Interviewer: How does an antibody grip a mostly helical surface where acidic side chains, which are costly to strip of water, sit among aromatic and aliphatic ones? That is the problem posed by this DUF3263 domain-containing protein from an unclassified Rhodococcus.

The target sequence is: MRNSTEDAMLLDFAAQWEPYGGPEASEIFLRFGIGRGEFRARVHRALIRTGAVDMDINVYRSLLRYATG

The starting antibody Fv is: VH: EVQLVESGGGLVQPDGSLRLSCAVSGYSVSDIPLLNWIRQTPGKGLEWVASVYGGSTTYYNPSVKGRITISRDGSKNTFYLQMNSLRAEDTAVYYCAKPSPTSSGMALDVWGQGTLVTVSS VL: DIQLTQSPSSLSASVGDRVTITCRASKSLKLVSMSYLNWYQQKPGRAPKLLIYAASSLQSGVPSRFSGSGSGTDFTLTISSLQPEDFATYYCQQSVNPHWTFGQGTKVEIK

Predicted structure:
Amino acid sequence: MRNSTEDAMLLDFAAQWEPYGGPEASEIFLRFGIGRGEFRARVHRALIRTGAVDMDINVYRSLLRYATG
Amino acid sequence: EVQLVESGGGLVQPDGSLRLSCAVSGYSVSDIPLLNWIRQTPGKGLEWVASVYGGSTTYYNPSVKGRITISRDGSKNTFYLQMNSLRAEDTAVYYCAKPSPTSSGMALDVWGQGTLVTVSS
Amino acid sequence: DIQLTQSPSSLSASVGDRVTITCRASKSLKLVSMSYLNWYQQKPGRAPKLLIYAASSLQSGVPSRFSGSGSGTDFTLTISSLQPEDFATYYCQQSVNPHWTFGQGTKVEIK
């Protein structure tokens, strides 16, 4: 698994908004050009590719909760 | 361009109440996902007070929880800070502020001019 | 709560000097790859003005003499050549979680 720049940007964006219930659909579209469902799916795939090796476990859990909830 | 203008500050007695307003222009208050109140004193500096996210999700600094309510009113393009049971330590300049949707990190890129609240000793 | 400590609390400098202000966080401000530390300038009687976001990103309209660096817990704001209009107080702020906190400020005075 490799951690790409795109994965890191996507995960950082998701992590920053997760405490507020996740980013709003308009913010997702402005930043990434996709819908909320596709964004959540991409977050999930990015977590699988990167794992928790260099990520704080609480951040990882928050992102997994967002991606699967 | 978005502008924020605070009003409603003034002198109030301890245990009194005051409502601050933040008038929004150049944008609909309903389309701003995160609206915030920050206060400043010479002794304590800048302190986050409250936020409202989306339609109605609210967050409060523990130092003011139970005494302060943040809300928005789309019909007046305004959001509010209702302050009750005021104490001397609530004396501050109160700013409303918002982050940019395109800035990473929730950085506050638009601020109002501030309104002074003085709680008499 | 995440505490932010700025150094120095105040400084005096001449026009043209390089000025460096540090901010230290009690916990890491890194989420995945970016650190959520912002810098503001405030002049007397005015609201704070955003200078730097996400540790090192320059806000639109801010002169290039301002730069931010650092990651995790240790951050620096640098003014490469101090100008008369840079007389102000500078604050760091973390936005890594909803309970935002600010540094105590650094007052920059012109000699």

Designer: Every structure and binding effect here is computed, and none of these binders has been made or tested. Numbering runs sequentially along each chain. Binder residues are marked heavy or light, and all others belong to the target.

Interviewer: The first mutant is heavy Pro33Gly + heavy Gly54Glu. The proline, in CDR-H1, rests against Glu27, and the glycine, in CDR-H2, grazes Glu24. What happens?

Designer: Predicted binding is far weaker, and no reliable binding mode emerges. Losing proline may loosen the loop, and the new glutamate may repel Glu24, but their effects cannot be separated.

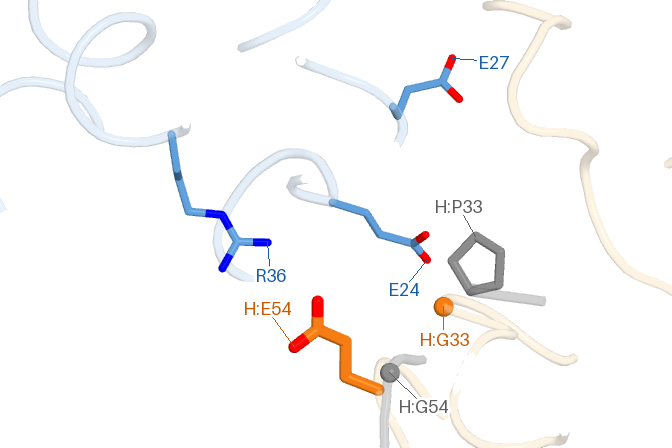
Heavy Pro33Gly + heavy Gly54Glu near Glu24, Glu27 and Arg36, with old side chains gray, new ones orange and target residues blue. Throughout, dashed lines are the polar contacts of just the one model drawn; the text goes by what most predictions agree on, which may be fewer bonds.

Interviewer: What about heavy Tyr53Ser + light Val32Asn? The tyrosine contacts Trp17, Tyr20 and Glu24 and hydrogen-bonds to the Gly22 backbone. The valine, in CDR-L1, meets Leu11, Asp12 and Met55, with a backbone hydrogen bond to Asp12.

Designer: The calculation strongly disfavors the pair and cannot place the antibody with confidence. Both edits trade nonpolar packing surface for small polar groups, which probably fit these patches poorly.

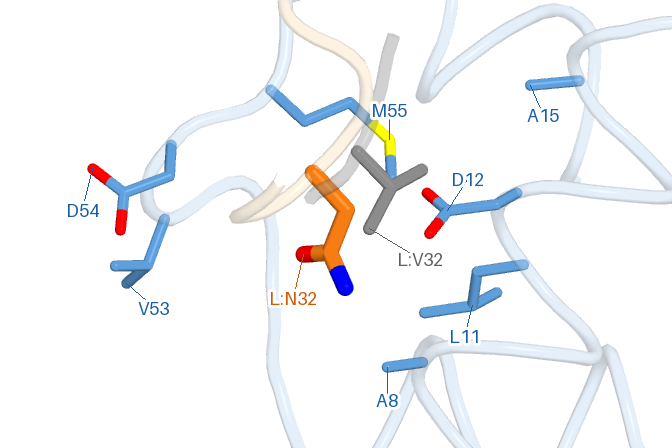
Light Val32Asn among target residues including Leu11, Asp12 and Met55.

Interviewer: Heavy Gly105Pro + light Val32Arg changes that valine along with a CDR-H3 glycine whose backbone hydrogen-bonds to Gln16. How does it fare?

Designer: It comes out far behind in the prediction, with no trustworthy structure to inspect. Proline restricts the backbone and lacks an amide hydrogen, while arginine may be too large and polar beside Leu11 and Met55. Either could be responsible.

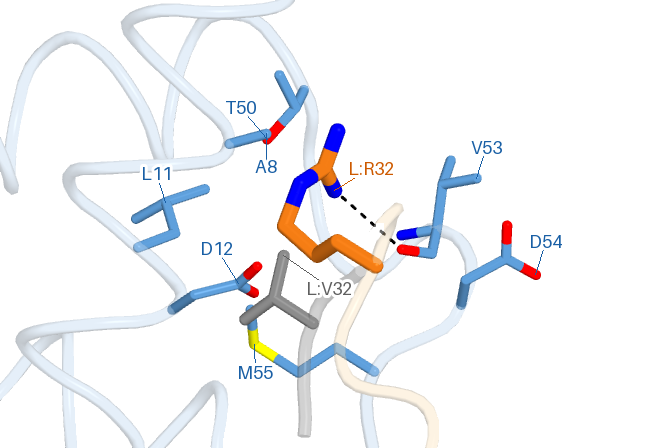
Light Val32Arg with target residues including Leu11, Asp12, Asp54 and Met55.

Interviewer: Light Met34 lies against Asp12 and bonds to it through the backbone. What does light Met34Glu do?

Designer: It is expected to reduce affinity. The glutamate keeps only a glancing contact with Asp12, plausibly because the carboxylates repel each other.

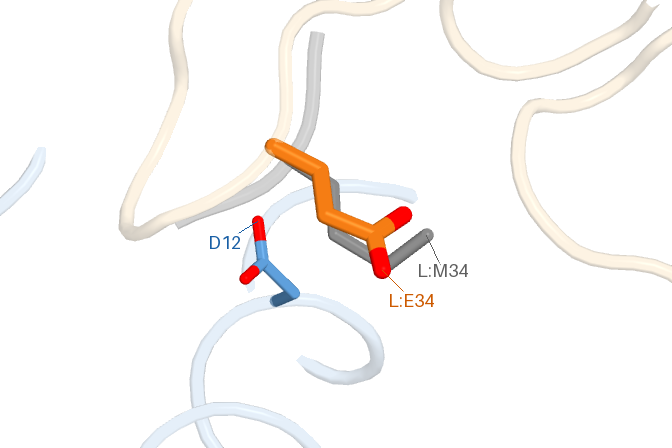
Light Met34Glu beside target Asp12.

Interviewer: And heavy Pro101Arg, where the CDR-H3 proline leans on Leu30?

Designer: Predicted binding is stronger, so this becomes the parent sequence. The arginine keeps the Leu30 contact and lies along Glu27, forming a salt bridge. Heavy Pro33 also reaches Trp17, and heavy Tyr53 bonds to the Glu24 backbone. The benefit need not come from charge, since removing proline may let the loops settle better.

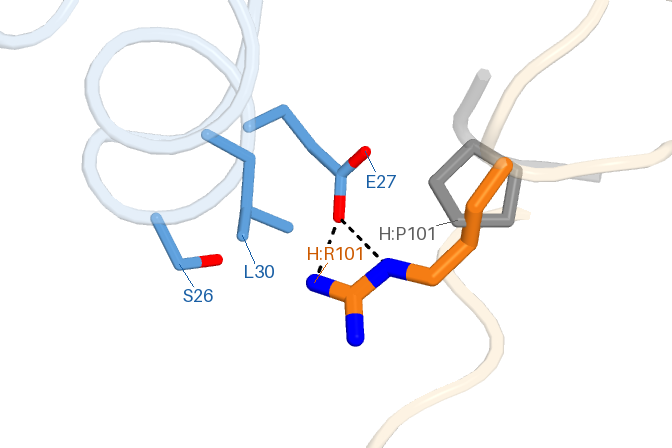
Heavy Pro101Arg with target Ser26, Glu27 and Leu30.

Interviewer: Next is heavy Thr102Gly + heavy Met106Ile. In the parent sequence the threonine has no stable contact, while the methionine touches Gln16, Trp17 and Tyr20.

Designer: The pair is favored by the calculation, and both edits carry forward. The glycine backbone bonds to Glu27. The isoleucine gives up Tyr20 but keeps Gln16 and Trp17, adding a backbone bond to Gln16, and heavy Arg101 bonds to Ser26. Glycine's flexibility may bring the loop closer, though neither edit can be credited alone.

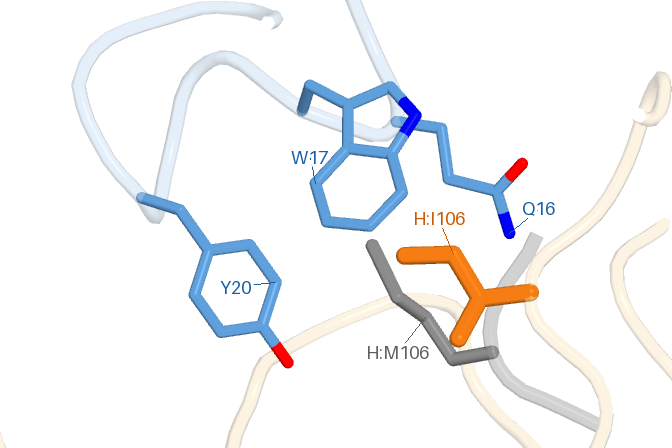
Heavy Met106Ile with target Gln16, Trp17 and Tyr20.

Interviewer: What of heavy Ser104Ile + light Met34Phe? The serine only skims Gln16 and Arg31, and the methionine has its packing and backbone bond with Asp12.

Designer: This mutant is expected to enhance affinity and becomes the parent sequence. The isoleucine nestles against Met9, Phe13 and Arg31, while the phenylalanine preserves the Asp12 contacts. Hydrogen bonds form from heavy Gly102 to Arg31 and light Tyr36 to Gln16, as the recent bonds to Ser26 and Gln16 disappear, along with the light Ser33 side-chain bond to Asp12. Burying more nonpolar surface is a likely benefit, but the edits are not separated.

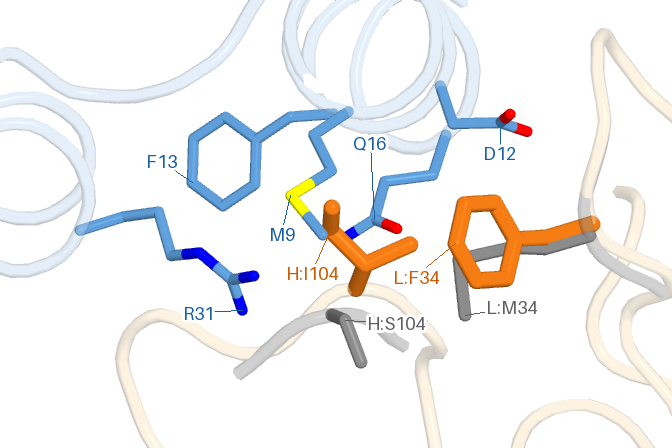
Heavy Ser104Ile + light Met34Phe with target Met9, Asp12, Phe13, Gln16 and Arg31.

Interviewer: Light Lys30Arg + light Asn97Ser changes residues with no lasting hold on the target. Does it matter?

Designer: Predicted binding is about the same, and the parent sequence stays. The new arginine bonds to the Asp54 backbone, the serine makes no stable contact, and heavy Arg101 loses its packing against Glu27. A bond at the rim may gain little over bonding to water.

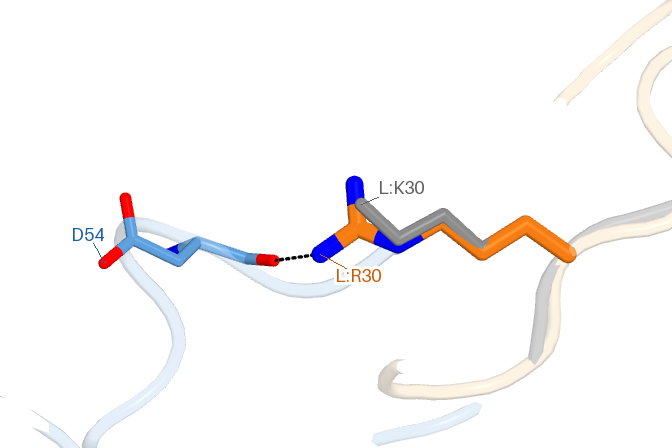
Light Lys30Arg beside target Asp54.

Interviewer: Heavy Arg101Ser replaces the side chain that touches Leu30 and pairs with Glu27. What follows?

Designer: The predicted effect is roughly neutral, so arginine remains. Serine hardly reaches either residue. That suggests the salt bridge adds little overall, and that the earlier gain owes more to removing proline.

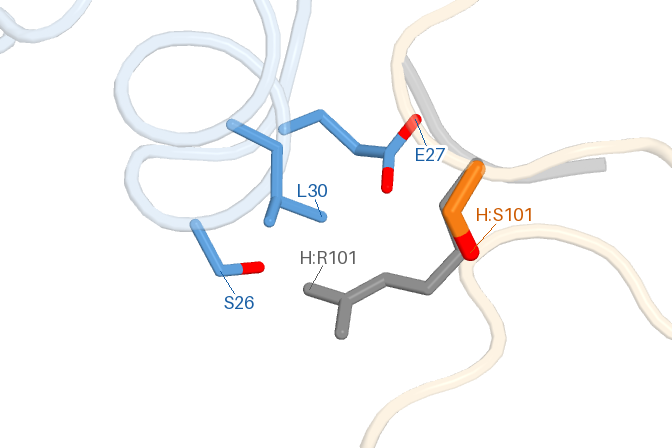
Heavy Arg101Ser with target Ser26, Glu27 and Leu30.

Interviewer: In CDR-L3, light Pro98 sits against Pro19 and Tyr20. How does light Pro98Leu compare?

Designer: Predicted binding is much weaker. Leucine contacts Trp17 and Tyr20, with a backbone bond to the latter, but leaves Pro19. Heavy Leu34 loses Tyr20, and backbone bonds around Gln16 and Arg31 change partners. Proline's compact ring probably maintains a fit that neighboring loops depend on.

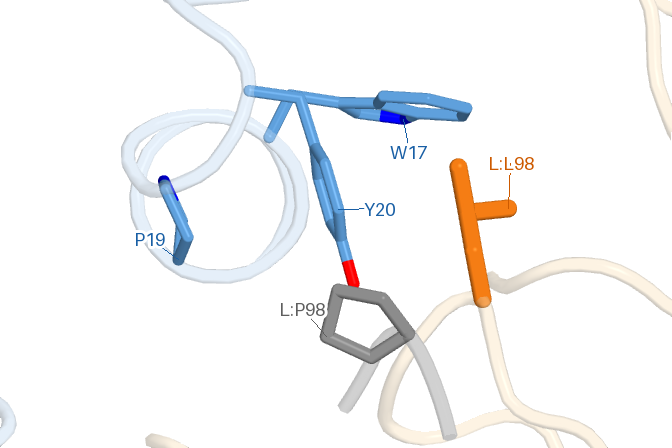
Light Pro98Leu with target Trp17, Pro19 and Tyr20.

Interviewer: Consider heavy Tyr59Met + heavy Gly105Ser. The tyrosine lies against Tyr20, and the glycine has its backbone bond to Gln16.

Designer: The predicted effect is strongly negative. Methionine still meets Tyr20, but serine only brushes Gln16, which gains backbone bonds from heavy Ile104 and heavy Ile106 while losing one from heavy Ser103. Bonds to Arg31 and the Asp12 backbone also go. A side chain at heavy 105 may distort the loop, although losing the aromatic ring could matter too.

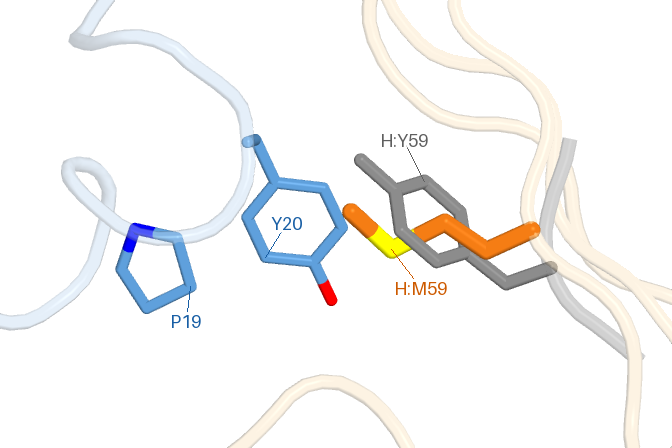
Heavy Tyr59Met with target Pro19 and Tyr20.

Interviewer: And heavy Arg101Asp + light Tyr36Arg? The existing arginine contacts Glu27 and Leu30, while the tyrosine hydrogen-bonds to Asp12 and Gln16 and rests on the latter.

Designer: This mutant comes out behind in the prediction. Light Arg36 forms a salt bridge with Asp12 and keeps Gln16, but heavy Asp101 puts negative charge near Glu27, and heavy Gly102 loses its Arg31 bond. Repulsion is a plausible cause, though the tyrosine edit may contribute.

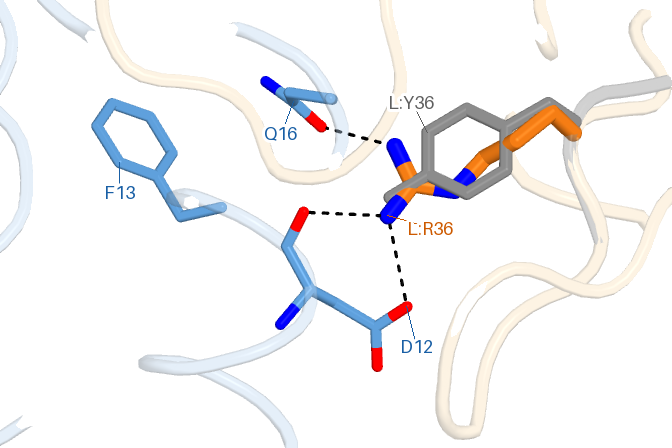
Light Tyr36Arg with target Asp12, Phe13 and Gln16.

Interviewer: What about heavy Thr57Asn + light Ser33Thr? The threonine has no regular partner, and the serine backbone bonds to Asp12.

Designer: Predicted affinity is essentially unchanged, and neither edit is kept. The asparagine grazes Tyr20, while light Thr33 retains the backbone bond and touches Ala8. These additions are probably too small to matter.

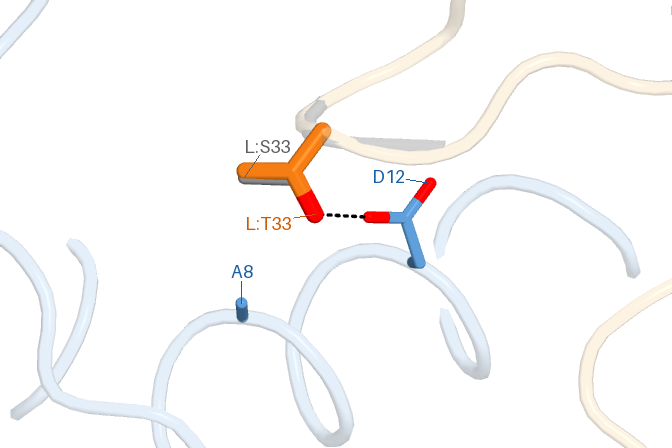
Light Ser33Thr with target Ala8 and Asp12.

Interviewer: How does light Ser33Thr behave alone, at that same Asp12 contact?

Designer: It comes out level in the prediction and is not adopted. Threonine again touches Ala8 and now adds a side-chain bond to Asp12. The backbone bond, which either residue supplies, may be what counts.

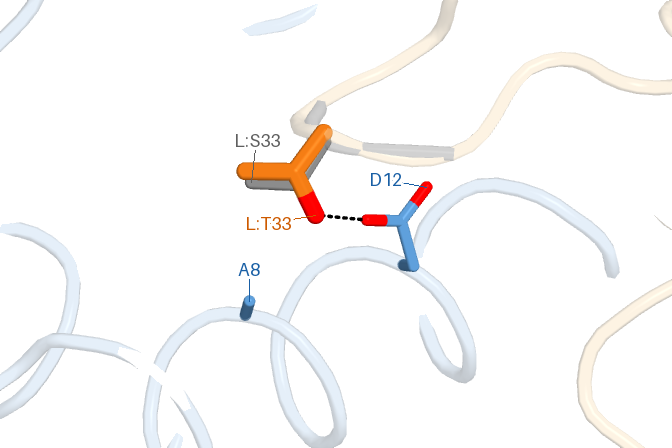
Light Ser33Thr beside target Ala8 and Asp12.

Interviewer: And light Lys30Arg alone, where the lysine has no stable partner?

Designer: The calculation shows no real preference, so lysine stays. The bond to the Asp54 backbone returns, apparently worth little.

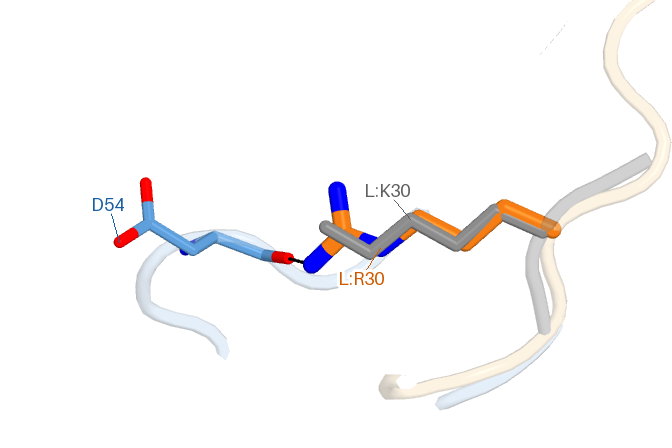
Light Lys30Arg with target Asp54.

Interviewer: Heavy Ser56Gly + heavy Thr57Asn alters CDR-H2 residues that lack consistent target contacts. What is the effect?

Designer: Predicted binding hardly moves, leaving the parent sequence in place. The new glycine stays unengaged and the asparagine skims Tyr20. Heavy Gly55 gains a backbone bond to Glu24, while heavy Arg101 loses packing with Glu27. The edited positions seem peripheral.

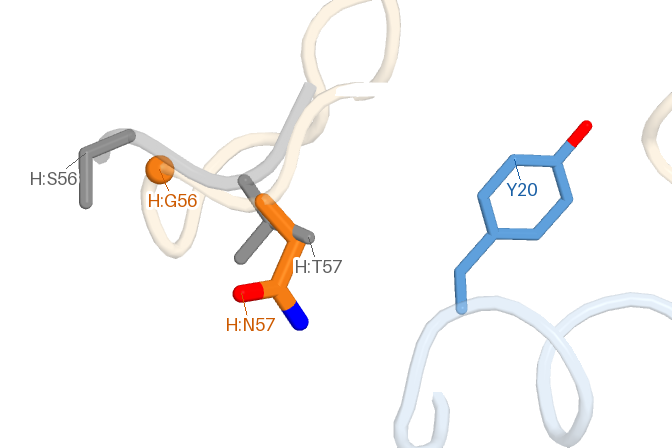
Heavy Ser56Gly + heavy Thr57Asn near target Tyr20.

Interviewer: What does light Lys30Arg + light Ser33Thr give, changing the unpartnered lysine and the serine bonded to Asp12 together?

Designer: The predicted effect is about neutral, and the pair is not retained. The added contacts with Asp54, Ala8 and Asp12 all appear, so more contacts do not by themselves imply stronger predicted binding.

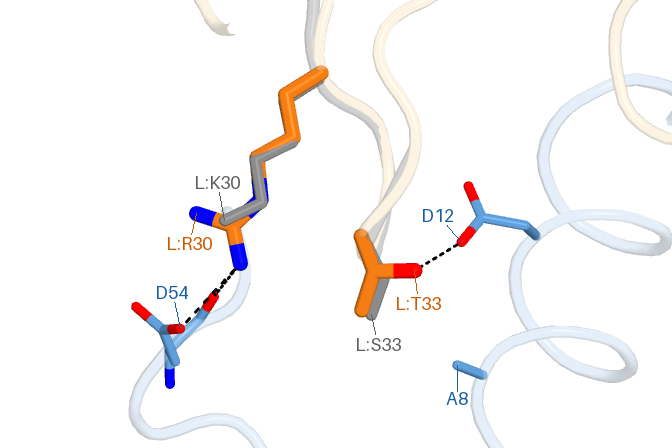
Light Lys30Arg + light Ser33Thr with target Ala8, Asp12 and Asp54.

Interviewer: How about heavy Arg101Trp + light Leu31Val? The arginine engages Glu27 and Leu30, and the leucine covers Ala15 and Gln16.

Designer: It is heavily disfavored by the calculation. Tryptophan contacts Trp17 and Glu27, and valine meets Val59 instead of the leucine's partners. Light Tyr36 gains packing with Asp12, but heavy Gly102 loses its Glu27 bond and heavy Ile104 leaves Met9 and Phe13. The bulky ring may displace CDR-H3, or the shorter valine may unsettle CDR-L1.

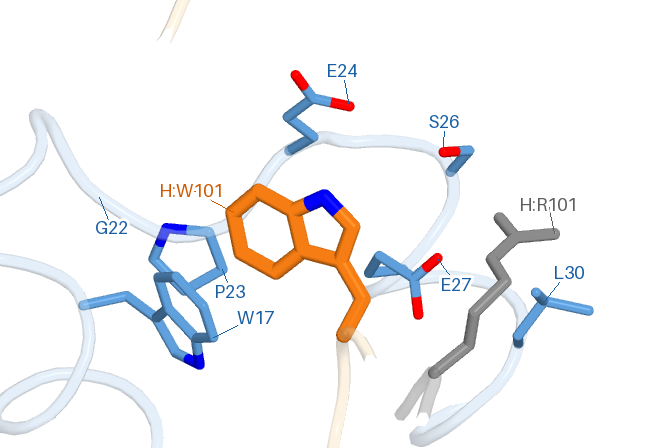
Heavy Arg101Trp among target residues including Trp17, Glu27 and Leu30.

Interviewer: Which design is best overall?

Designer: It carries heavy Pro101Arg + heavy Thr102Gly + heavy Ser104Ile + heavy Met106Ile + light Met34Phe. Its predicted binding is far stronger than the starting antibody's, and its interface is modelled with confidence.

Its sequence is: VH: EVQLVESGGGLVQPDGSLRLSCAVSGYSVSDIPLLNWIRQTPGKGLEWVASVYGGSTTYYNPSVKGRITISRDGSKNTFYLQMNSLRAEDTAVYYCAKPSRGSIGIALDVWGQGTLVTVSS VL: DIQLTQSPSSLSASVGDRVTITCRASKSLKLVSFSYLNWYQQKPGRAPKLLIYAASSLQSGVPSRFSGSGSGTDFTLTISSLQPEDFATYYCQQSVNPHWTFGQGTKVEIK

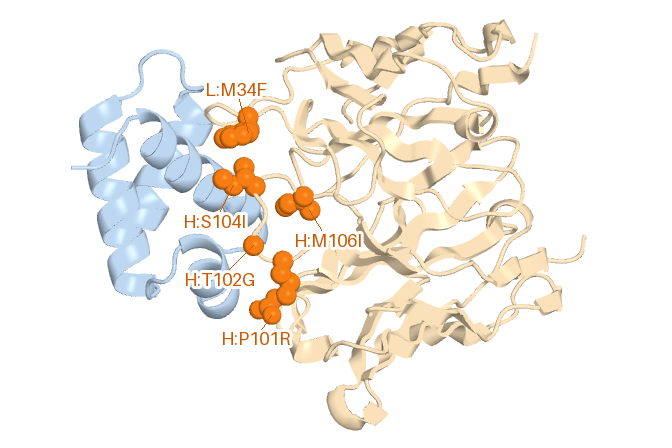
The whole complex, with the target pale blue, the binder pale orange and side chains that differ from the start as orange spheres.

Interviewer: So what does this target want from a binder?

Designer: The predictions favor a CDR-H3 that offers backbone hydrogen bonds to Gln16, Glu27 and Arg31, with glycines at heavy 102 and 105. They favor isoleucine at heavy 104 against Met9 and Phe13, and at heavy 106 against Trp17, although these preferences rest on paired edits. Heavy 101 accepts arginine or serine.

Around Trp17 and Tyr20, the favored design keeps aromatic heavy Tyr53 and heavy Tyr59, nonpolar heavy Pro33 and heavy Leu34, and compact light Pro98. CDR-L1 holds Asp12 through backbone bonds and light Tyr36, with nonpolar side chains at light 31, 32 and 34.

The predictions argue against glutamate at light 34, leucine at light 98 and proline at heavy 101. Less certainly, they also discourage acidic side chains near Glu24 or Glu27, a bulky ring at heavy 101, polar replacements at light 32, and giving up glycine at heavy 105.